# Designing a minibinder against a Treponema oxidase family protein

The target was a pyridoxamine 5'-phosphate oxidase family protein from Treponema, possibly a single domain of it.

Target sequence: MAWTQEKALTYAEEAQSAILVTVTEGGLPEVRHVGGYGIVTSEKGAIFYLNTGKDSAKVAQIARNPSVSLIFQHGHQDGLKNVTLYGKARLAAEEERPEAEAAIHKRRPQAVFDDTKVIVKVQVEKIKVLDFSEEVKVQEIKL

Starting 65-residue minibinder: GTYKIEADPNFDKSELAEIILAFPFDNEDDEVTITVKPSGDDDTDDIIQRIASIYYEVLDRLRNR

Modelled complex:
């Protein structure tokens, strides 16, 4: 059975953590684990919000190059399947903070939004689903 | 804190897993950051997926300690 957009985004929201890929100043991919995120879905598409350190390398990299991807997997034992979101990142605007904080708190009620943090907003443009248990093992969904 | 490493297409999976496993994730913003150095005709997306798989394996081990 092919994955729907809704199934893929739910899979990502339910993952314990994500792998965020950014582009360095030198044009190389840089990869790290992140956990303080939330996902908002609507008729307009999907948004990934991340609460993260304002002085971190990832924030500086996003400011220079907004292209990012996010890999979600339900742990090691689910290694036959994962979901990758592709999109453009920027810092969330002040008017976007209530939505972002609600989405993040849904997954992490203990999240802290103090002045050492910023919220990164990713507008999702494409979803890639890998599911080696399906007949069609690779599926792409454009938003 | 942040610990930075570089990985090329021939990176040693056991060595990378050991580094991530040994890193003290004491704070929410602590991370091991891996810069991917492509080589020749290697598919960068494939390298990233292999790194992600190692990350999830190690995180499962840490959670189950």
């Amino acid at each position: 059975m092919a994955w729907t957009q809704e199934k893929a985004l739910t899979y990502a929201e339910e993952a314990q953590s994500a792998i965020l890929v950014t582009v360095t100043e030198g044009g190389l991919p840089e990869v790290r684990h992140v956990g303080g995120y939330g996902i908002v879905t609507s008729e307009k598409g999907a948004i990934f919000y991340l609460n993260t350190g304002k002085d971190s390398a990832k924030v500086a990299q996003i400011a220079r190059n907004p292209s990012v991807s996010l890999i979600f997997q339900h742990g090691h034992q689910d290694g036959l399947k994962n979901v990758t979101l592709y999109g453009k990142a920027r810092l969330a605007a002040e008017e976007e903070r209530p939505e972002a904080e609600a989405a993040i708190h849904k997954r992490r009620p203990q999240a802290v939004f103090d002045d050492t943090k910023v919220i990164v907003k990713v507008q999702v443009e494409k979803i890639k689903v890998l599911d080696f248990s399906e007949e069609v093992k690779v599926q792409e969904i454009k938003l | 804190g942040t610990y930075k490493i570089e990985a090329d297409p021939n990176f040693d999976k056991s060595e990378l897993a050991e580094i991530i496993l040994a890193f003290p994730f004491d704070n929410e913003d602590d991370e091991v950051t891996i810069t991917v150095k492509p080589s020749g005709d290697d598919d960068t997306d494939d390298i990233i997926q292999r790194i992600a798989s190692i990350y999830y394996e190690v995180l499962d081990r840490l959670r189950n300690r």

The site lay largely on the target's strands, where Ile19, Val21, Pro29, Val31 and Ile71 formed a nonpolar patch bordered by polar and charged residues. The binder's second strand paired with the target backbone at Pro29 and Val31, while its second helix covered the patch. All structures and binding outcomes here were computed, and none was measured.

Each step mutated the current lead, the best design so far, and was judged against it.

## 1. I34V and P38L

Together, I34V and P38L were predicted to strengthen binding. In the binder's second strand, Val34 kept the backbone hydrogen bond to target Val31. In the following loop, Leu38 rested on target Pro29, whereas proline had touched Leu28. Binder Tyr55 also gained a hydrogen bond to the Val31 backbone. The fit may have improved, though neither mutation could be credited alone. Both were carried forward.

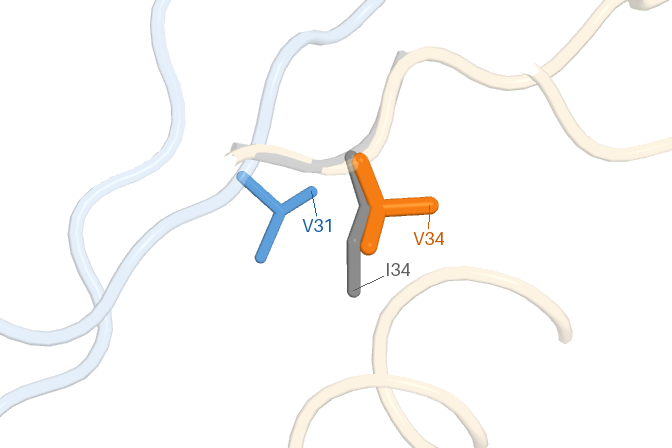
I34V beside target Val31, with the old side chain gray, the new one orange and target residues blue. These views use one predicted model apiece and draw its polar contacts as dashes; some don't hold up in repeat predictions, and the text doesn't count them.

## 2. D45Q and I48L

D45Q with I48L gave a predicted loss. In the binder's second helix, Gln45 hydrogen-bonded to target Tyr86, which aspartate had only grazed. Leu48, like isoleucine, lay against target Val21 and Pro29, but binder Tyr56 lost contact with target Gly75. The added hydrogen bond did not make the pair an improvement, and the lead stayed unchanged.

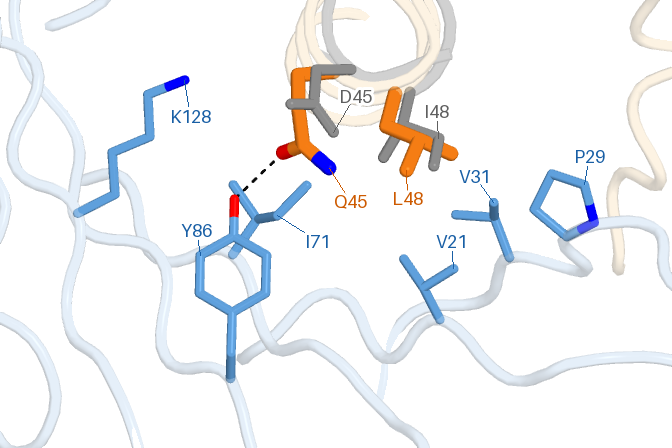
I48L and D45Q with target Val21, Pro29, Val31, Ile71, Tyr86 and Lys128.

## 3. E28R and K37R

The loop mutations E28R and K37R were predicted to be harmful and were dropped. Binder Glu28 had formed a salt bridge with target Lys117, whereas Arg28 found no stable partner. Position 37 only brushed target Leu28 either way. Reversing the charge beside a lysine was the likelier cause.

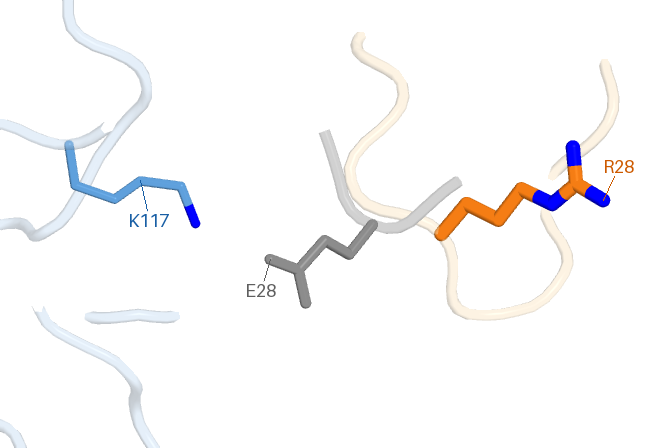
E28R near target Lys117.

## 4. E31L

E31L made the design far less likely to bind, by the model. Glu31, in the binder's second strand, had formed salt bridges with target Arg32 and Lys58. With leucine, no reliable complex was predicted, plausibly because a hydrocarbon side chain could not balance those positive charges. Glutamate stayed.

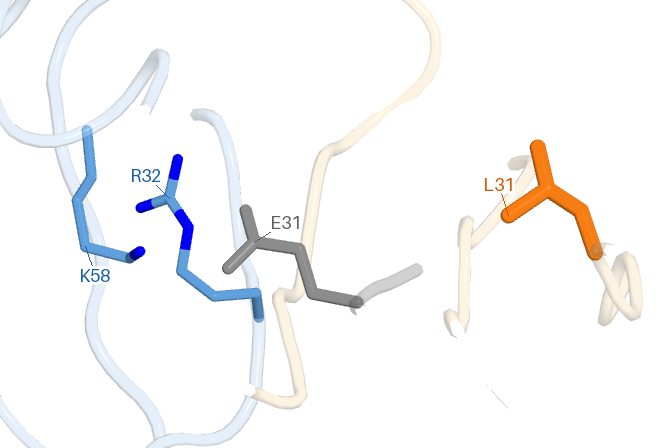
E31L, overlaid on the earlier design's pose, with target Arg32 and Lys58.

## 5. E28D and Q49T

Combining E28D and Q49T produced a large predicted loss. Binder Asp28 kept the charge but lost the salt bridge to target Lys117. In the helix, Gln49 had hydrogen-bonded to target Asn82 and Thr84, while threonine hardly reached Asn82. Both replacements were probably too short, though their costs could not be separated. Neither was kept.

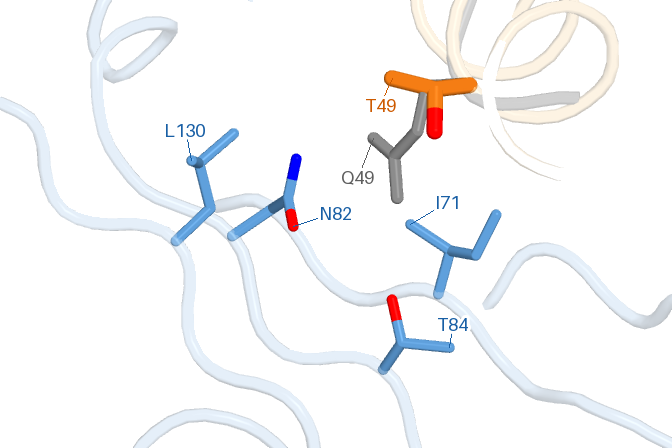
Q49T with target Ile71, Asn82, Thr84 and Leu130.

## 6. L59F

L59F was predicted to be helpful. Both leucine and phenylalanine at this position in the binder's second helix lay against target His33, and binder Tyr55 now regained a contact with that histidine. An aromatic ring may have offered a better surface for the imidazole. This variant became the current lead.

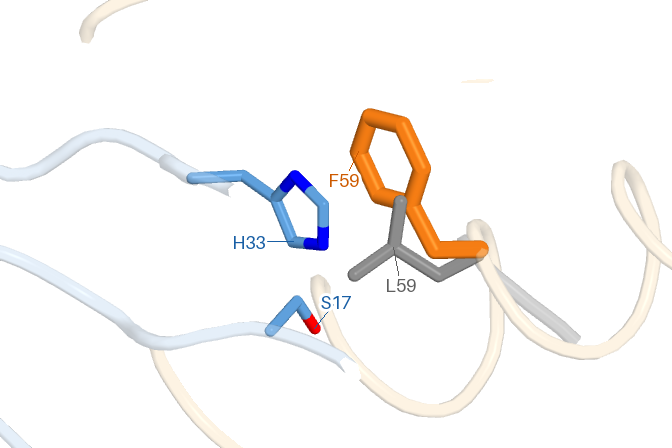
L59F with target Ser17 and His33.

## 7. Y56V and F59L

Y56V with F59L was far inferior by the score. Helical Tyr56 of the binder had hydrogen-bonded to the target backbone at Ser17, Ile71 and Gln73, whereas valine simply touched Gln73 and Gly75. Leu59 still met target His33, but binder Tyr55 no longer did. Undoing the previous gain probably contributed, leaving valine's own effect uncertain. The pair was rejected.

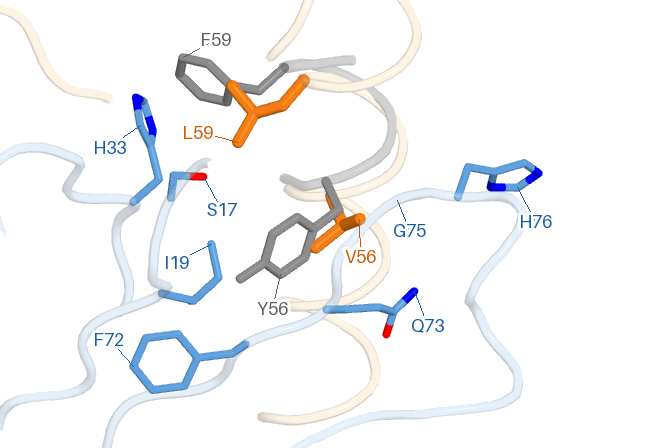
Y56V and F59L with target Ser17, Ile19, His33, Phe72, Gln73, Gly75 and His76.

## 8. I48S and D60V

I48S and D60V, both in the second helix, were predicted to weaken binding greatly and were discarded. Binder Ile48 had covered target Val21 and Pro29, and Asp60 had hydrogen-bonded to the backbone of target His76. The variant could not be placed with confidence. Either a polar serine on the nonpolar patch or the loss of a hydrogen-bond acceptor could have been responsible.

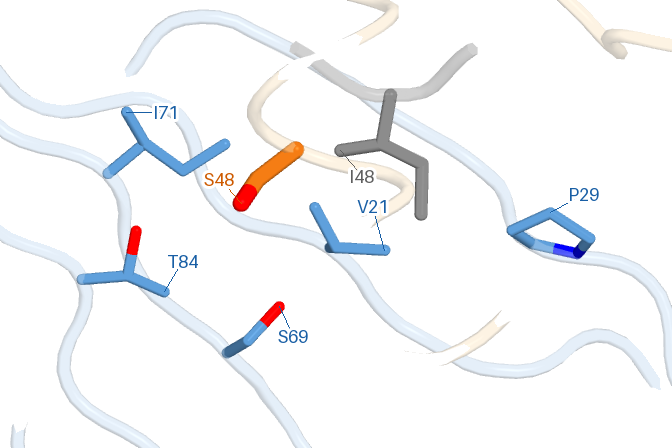
I48S, overlaid on the earlier pose, with target Val21, Pro29, Ser69, Ile71 and Thr84.

## 9. E57S

E57S gave a predicted loss, so glutamate remained. At this helical position, serine still touched target His76, although binder Glu31 lost its packing against target Arg32. Glutamate's length or charge may have suited the histidine better, but the contacts offered no clear explanation.

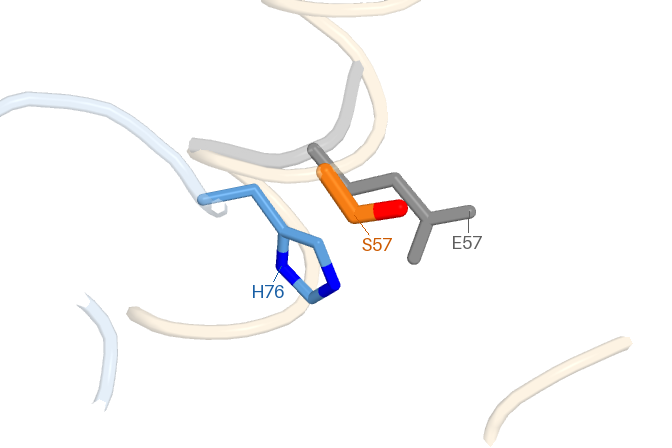
E57S beside target His76.

## 10. Y56Q and R63Y

With Y56Q and R63Y, the design was much less likely to bind, by the model. Binder Gln56 lost tyrosine's backbone hydrogen bonds and touched only target Gln73. Near the helix end, Tyr63 lay against target Gln16 without the hydrogen bond arginine had made. Either change could have mattered, and neither was retained.

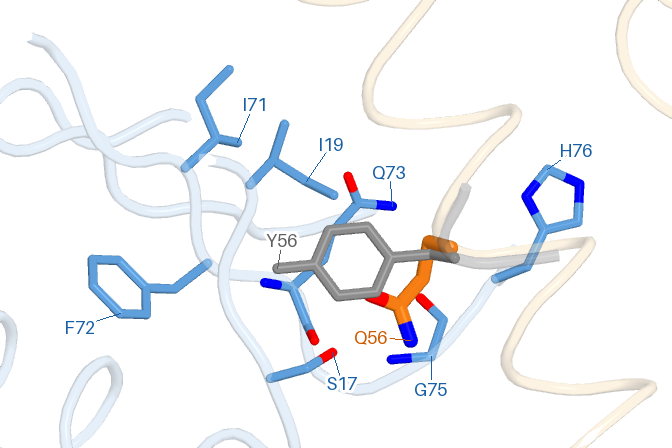
Y56Q with target Ser17, Ile19, Ile71, Phe72, Gln73, Gly75 and His76.

## 11. V34T and F59L

V34T with F59L was predicted to be very harmful, and no dependable pose emerged. Binder Val34 had paired with target Val31 through its backbone, which threonine could also do in principle. Its hydroxyl may have unsettled the strand's nonpolar surroundings, adding to the loss of the phenylalanine ring at target His33. The lead was unchanged.

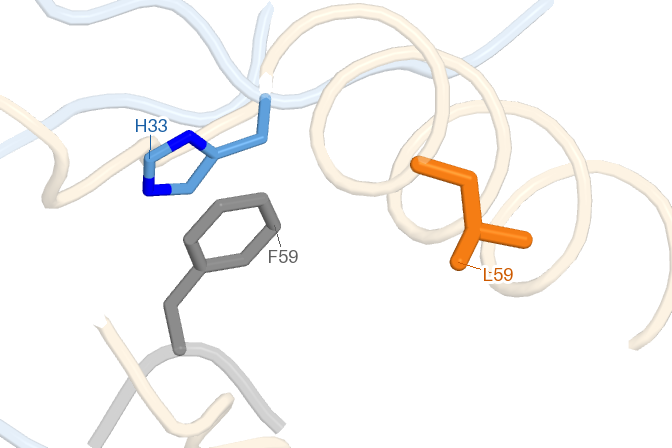
F59L, overlaid on the earlier pose, beside target His33.

## 12. T33I and Y56V

T33I and Y56V together yielded a predicted gain. In the binder strand, Ile33 lay against target Glu30 and Arg32, as threonine had, perhaps giving their aliphatic portions more nonpolar cover. Val56 again traded tyrosine's hydrogen bonds for contact with target Gln73 and Gly75. Those bonds were therefore dispensable here, with Ile33 and Phe59 present, although valine itself was not shown to help. Both mutations entered the current lead.

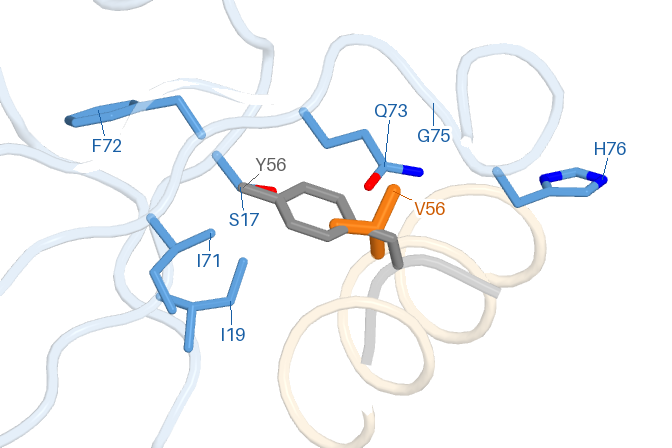
Y56V with target Ser17, Ile19, Ile71, Phe72, Gln73, Gly75 and His76.

## 13. Y55L

Y55L was predicted to be harmless, scoring about level with the current lead. In the binder helix, leucine kept contact with target Ile19, Val31 and Arg32 but gave up His33 and the hydrogen bond to the Val31 backbone. Nonpolar coverage thus seemed to be this position's main job. With no gain, tyrosine stayed.

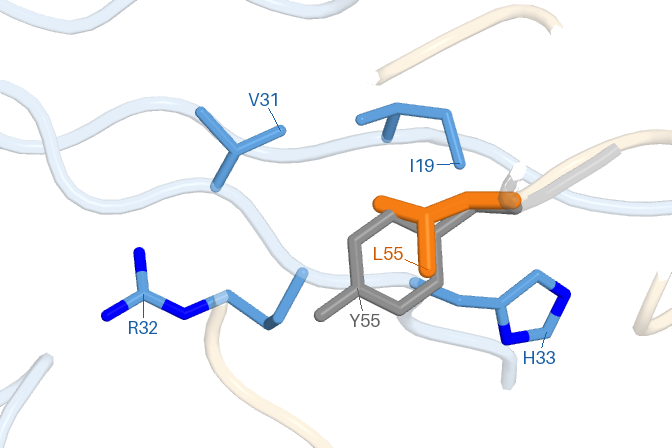
Y55L with target Ile19, Val31, Arg32 and His33.

## 14. E31R

E31R was predicted to weaken binding severely and was rejected. Besides its salt bridges to target Arg32 and Lys58, binder Glu31 had by now formed hydrogen bonds to the backbone of Ala57 and Lys58. Arginine, probably repelled by those basic side chains, gave no trustworthy complex. Together with E31L, this pointed to a need for negative charge.

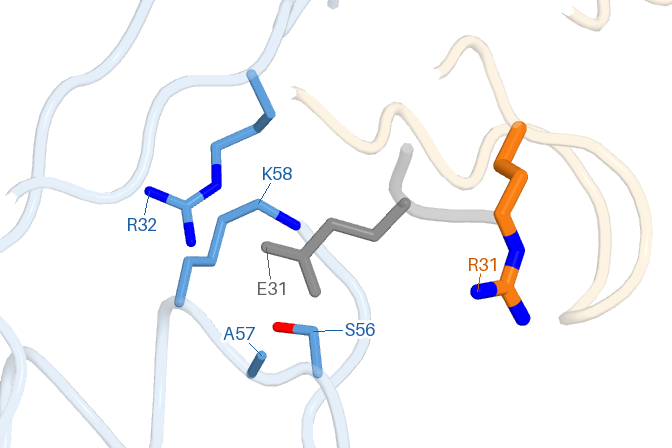
E31R, overlaid on the earlier pose, with target Arg32, Ser56, Ala57 and Lys58.

## 15. K4R and N10G

K4R with N10G was superior by the score and became the current lead. In the binder's first strand, Arg4 kept lysine's salt bridge to target Glu30, while loop position 10 had no lasting target contact before or after. Arginine may have paired better, or glycine may have eased the loop, but the contacts did not explain the gain.

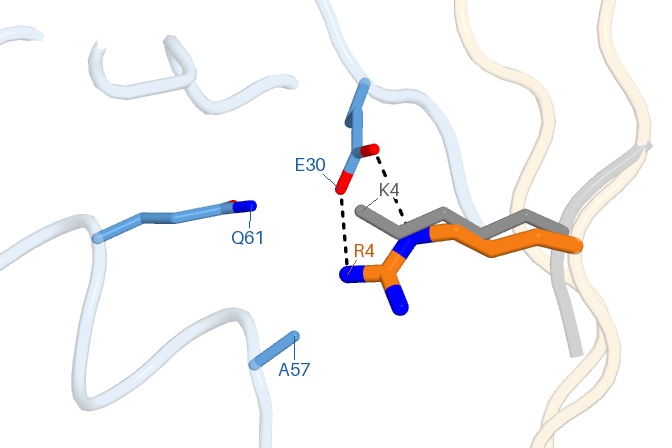
K4R with target Glu30, Ala57 and Gln61.

## 16. A22G and F59L

A22G and F59L were predicted to be harmful and were not kept. Position 22, in the binder's first helix, made no stable target contact, though glycine tends to destabilize helices. Leu59 still touched target His33, but binder Tyr55 lost that contact, and binder Arg63 lost its hydrogen bond to the target Gln16 backbone. The result again fitted a preference for Phe59.

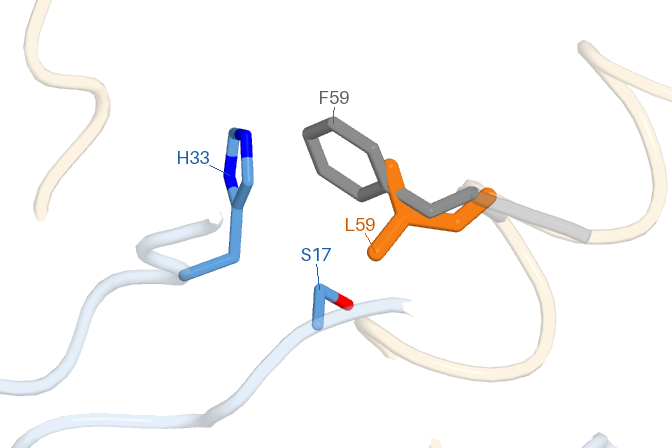
F59L with target Ser17 and His33.

## 17. D29E and R63E

D29E with R63E gave a predicted loss. In the binder loop, Glu29 preserved aspartate's salt bridge to target Lys117 and added a hydrogen bond to the Gly53 backbone. Glu63, however, lost arginine's hydrogen bonds to target Gln16 and Ser17. Replacing that long hydrogen-bond donor was the likelier cost. Both mutations were dropped.

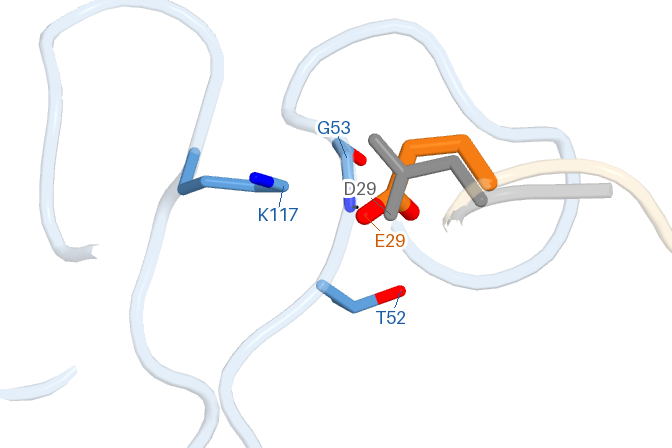
D29E with target Thr52, Gly53 and Lys117.

## 18. V34E and L38F

V34E and L38F left the design far inferior by the score, with no convincing bound pose. Binder Val34 had paired with target Val31, and Leu38 had rested on target Pro29. A charge in the pairing strand may have been disruptive, as suspected for polar threonine, or phenylalanine may have been too bulky. Neither was adopted.

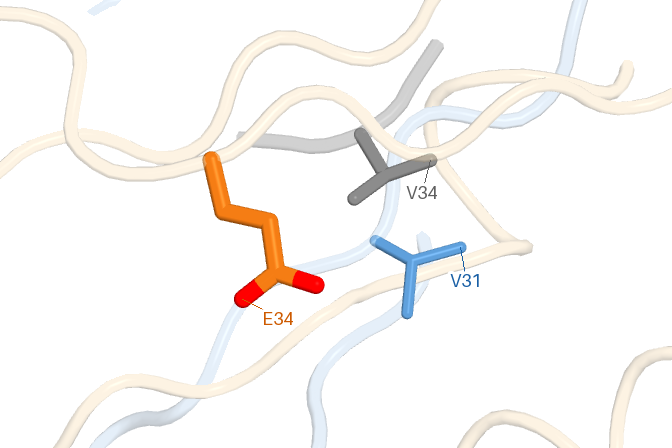
V34E, overlaid on the earlier pose, beside target Val31.

## What the target wants from a binder

The best design came from step 15 and carried K4R, N10G, T33I, I34V, P38L, Y56V and L59F. It was far superior to the start in predicted binding, with a confidently modelled interface.

Final sequence: GTYRIEADPGFDKSELAEIILAFPFDNEDDEVIVTVKLSGDDDTDDIIQRIASIYVEVFDRLRNR

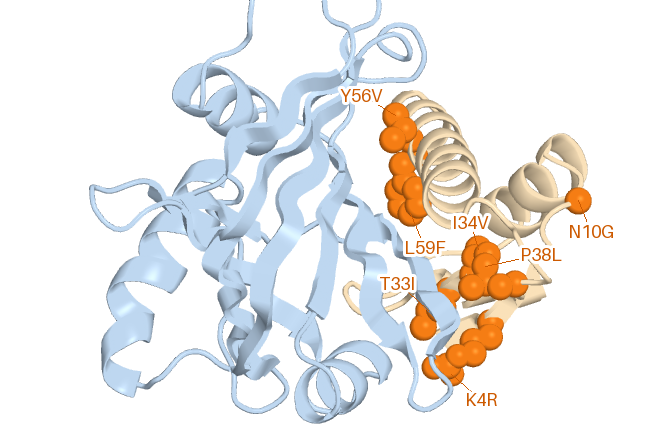
The final complex, with the target pale blue, the binder pale orange and side chains changed from the start as orange spheres.

The predictions favored a binder strand paired through Val34 and Val36 with target Val31 and Pro29, flanked by nonpolar Ile33 and Leu38. In the helix, binder Ile48, Ile51, Ala52 and Tyr55 covered the nonpolar patch. Leucine served about equally at 55, and phenylalanine was preferred to leucine at 59, against target His33. Position 56 accepted valine alongside Ile33 and Phe59.

Around this core, the clearest predicted need was for binder Glu31 facing target Lys58 and Arg32, and Glu57 was preferred to serine beside target His76. Evidence from paired mutations also supported acidic binder residues at 28 and 29 for target Lys117, with glutamate's reach at 28, and Arg4 for target Glu30. It likewise favored long hydrogen-bonding side chains: binder Gln49 for target Asn82 and Thr84, and binder Arg63 for target Gln16 and Ser17.

The predictions argued most firmly against nonpolar or positive residues at binder position 31. More tentatively, they discouraged polar residues at 34 and 48, positive charge at 28, and shorter side chains at the polar rim.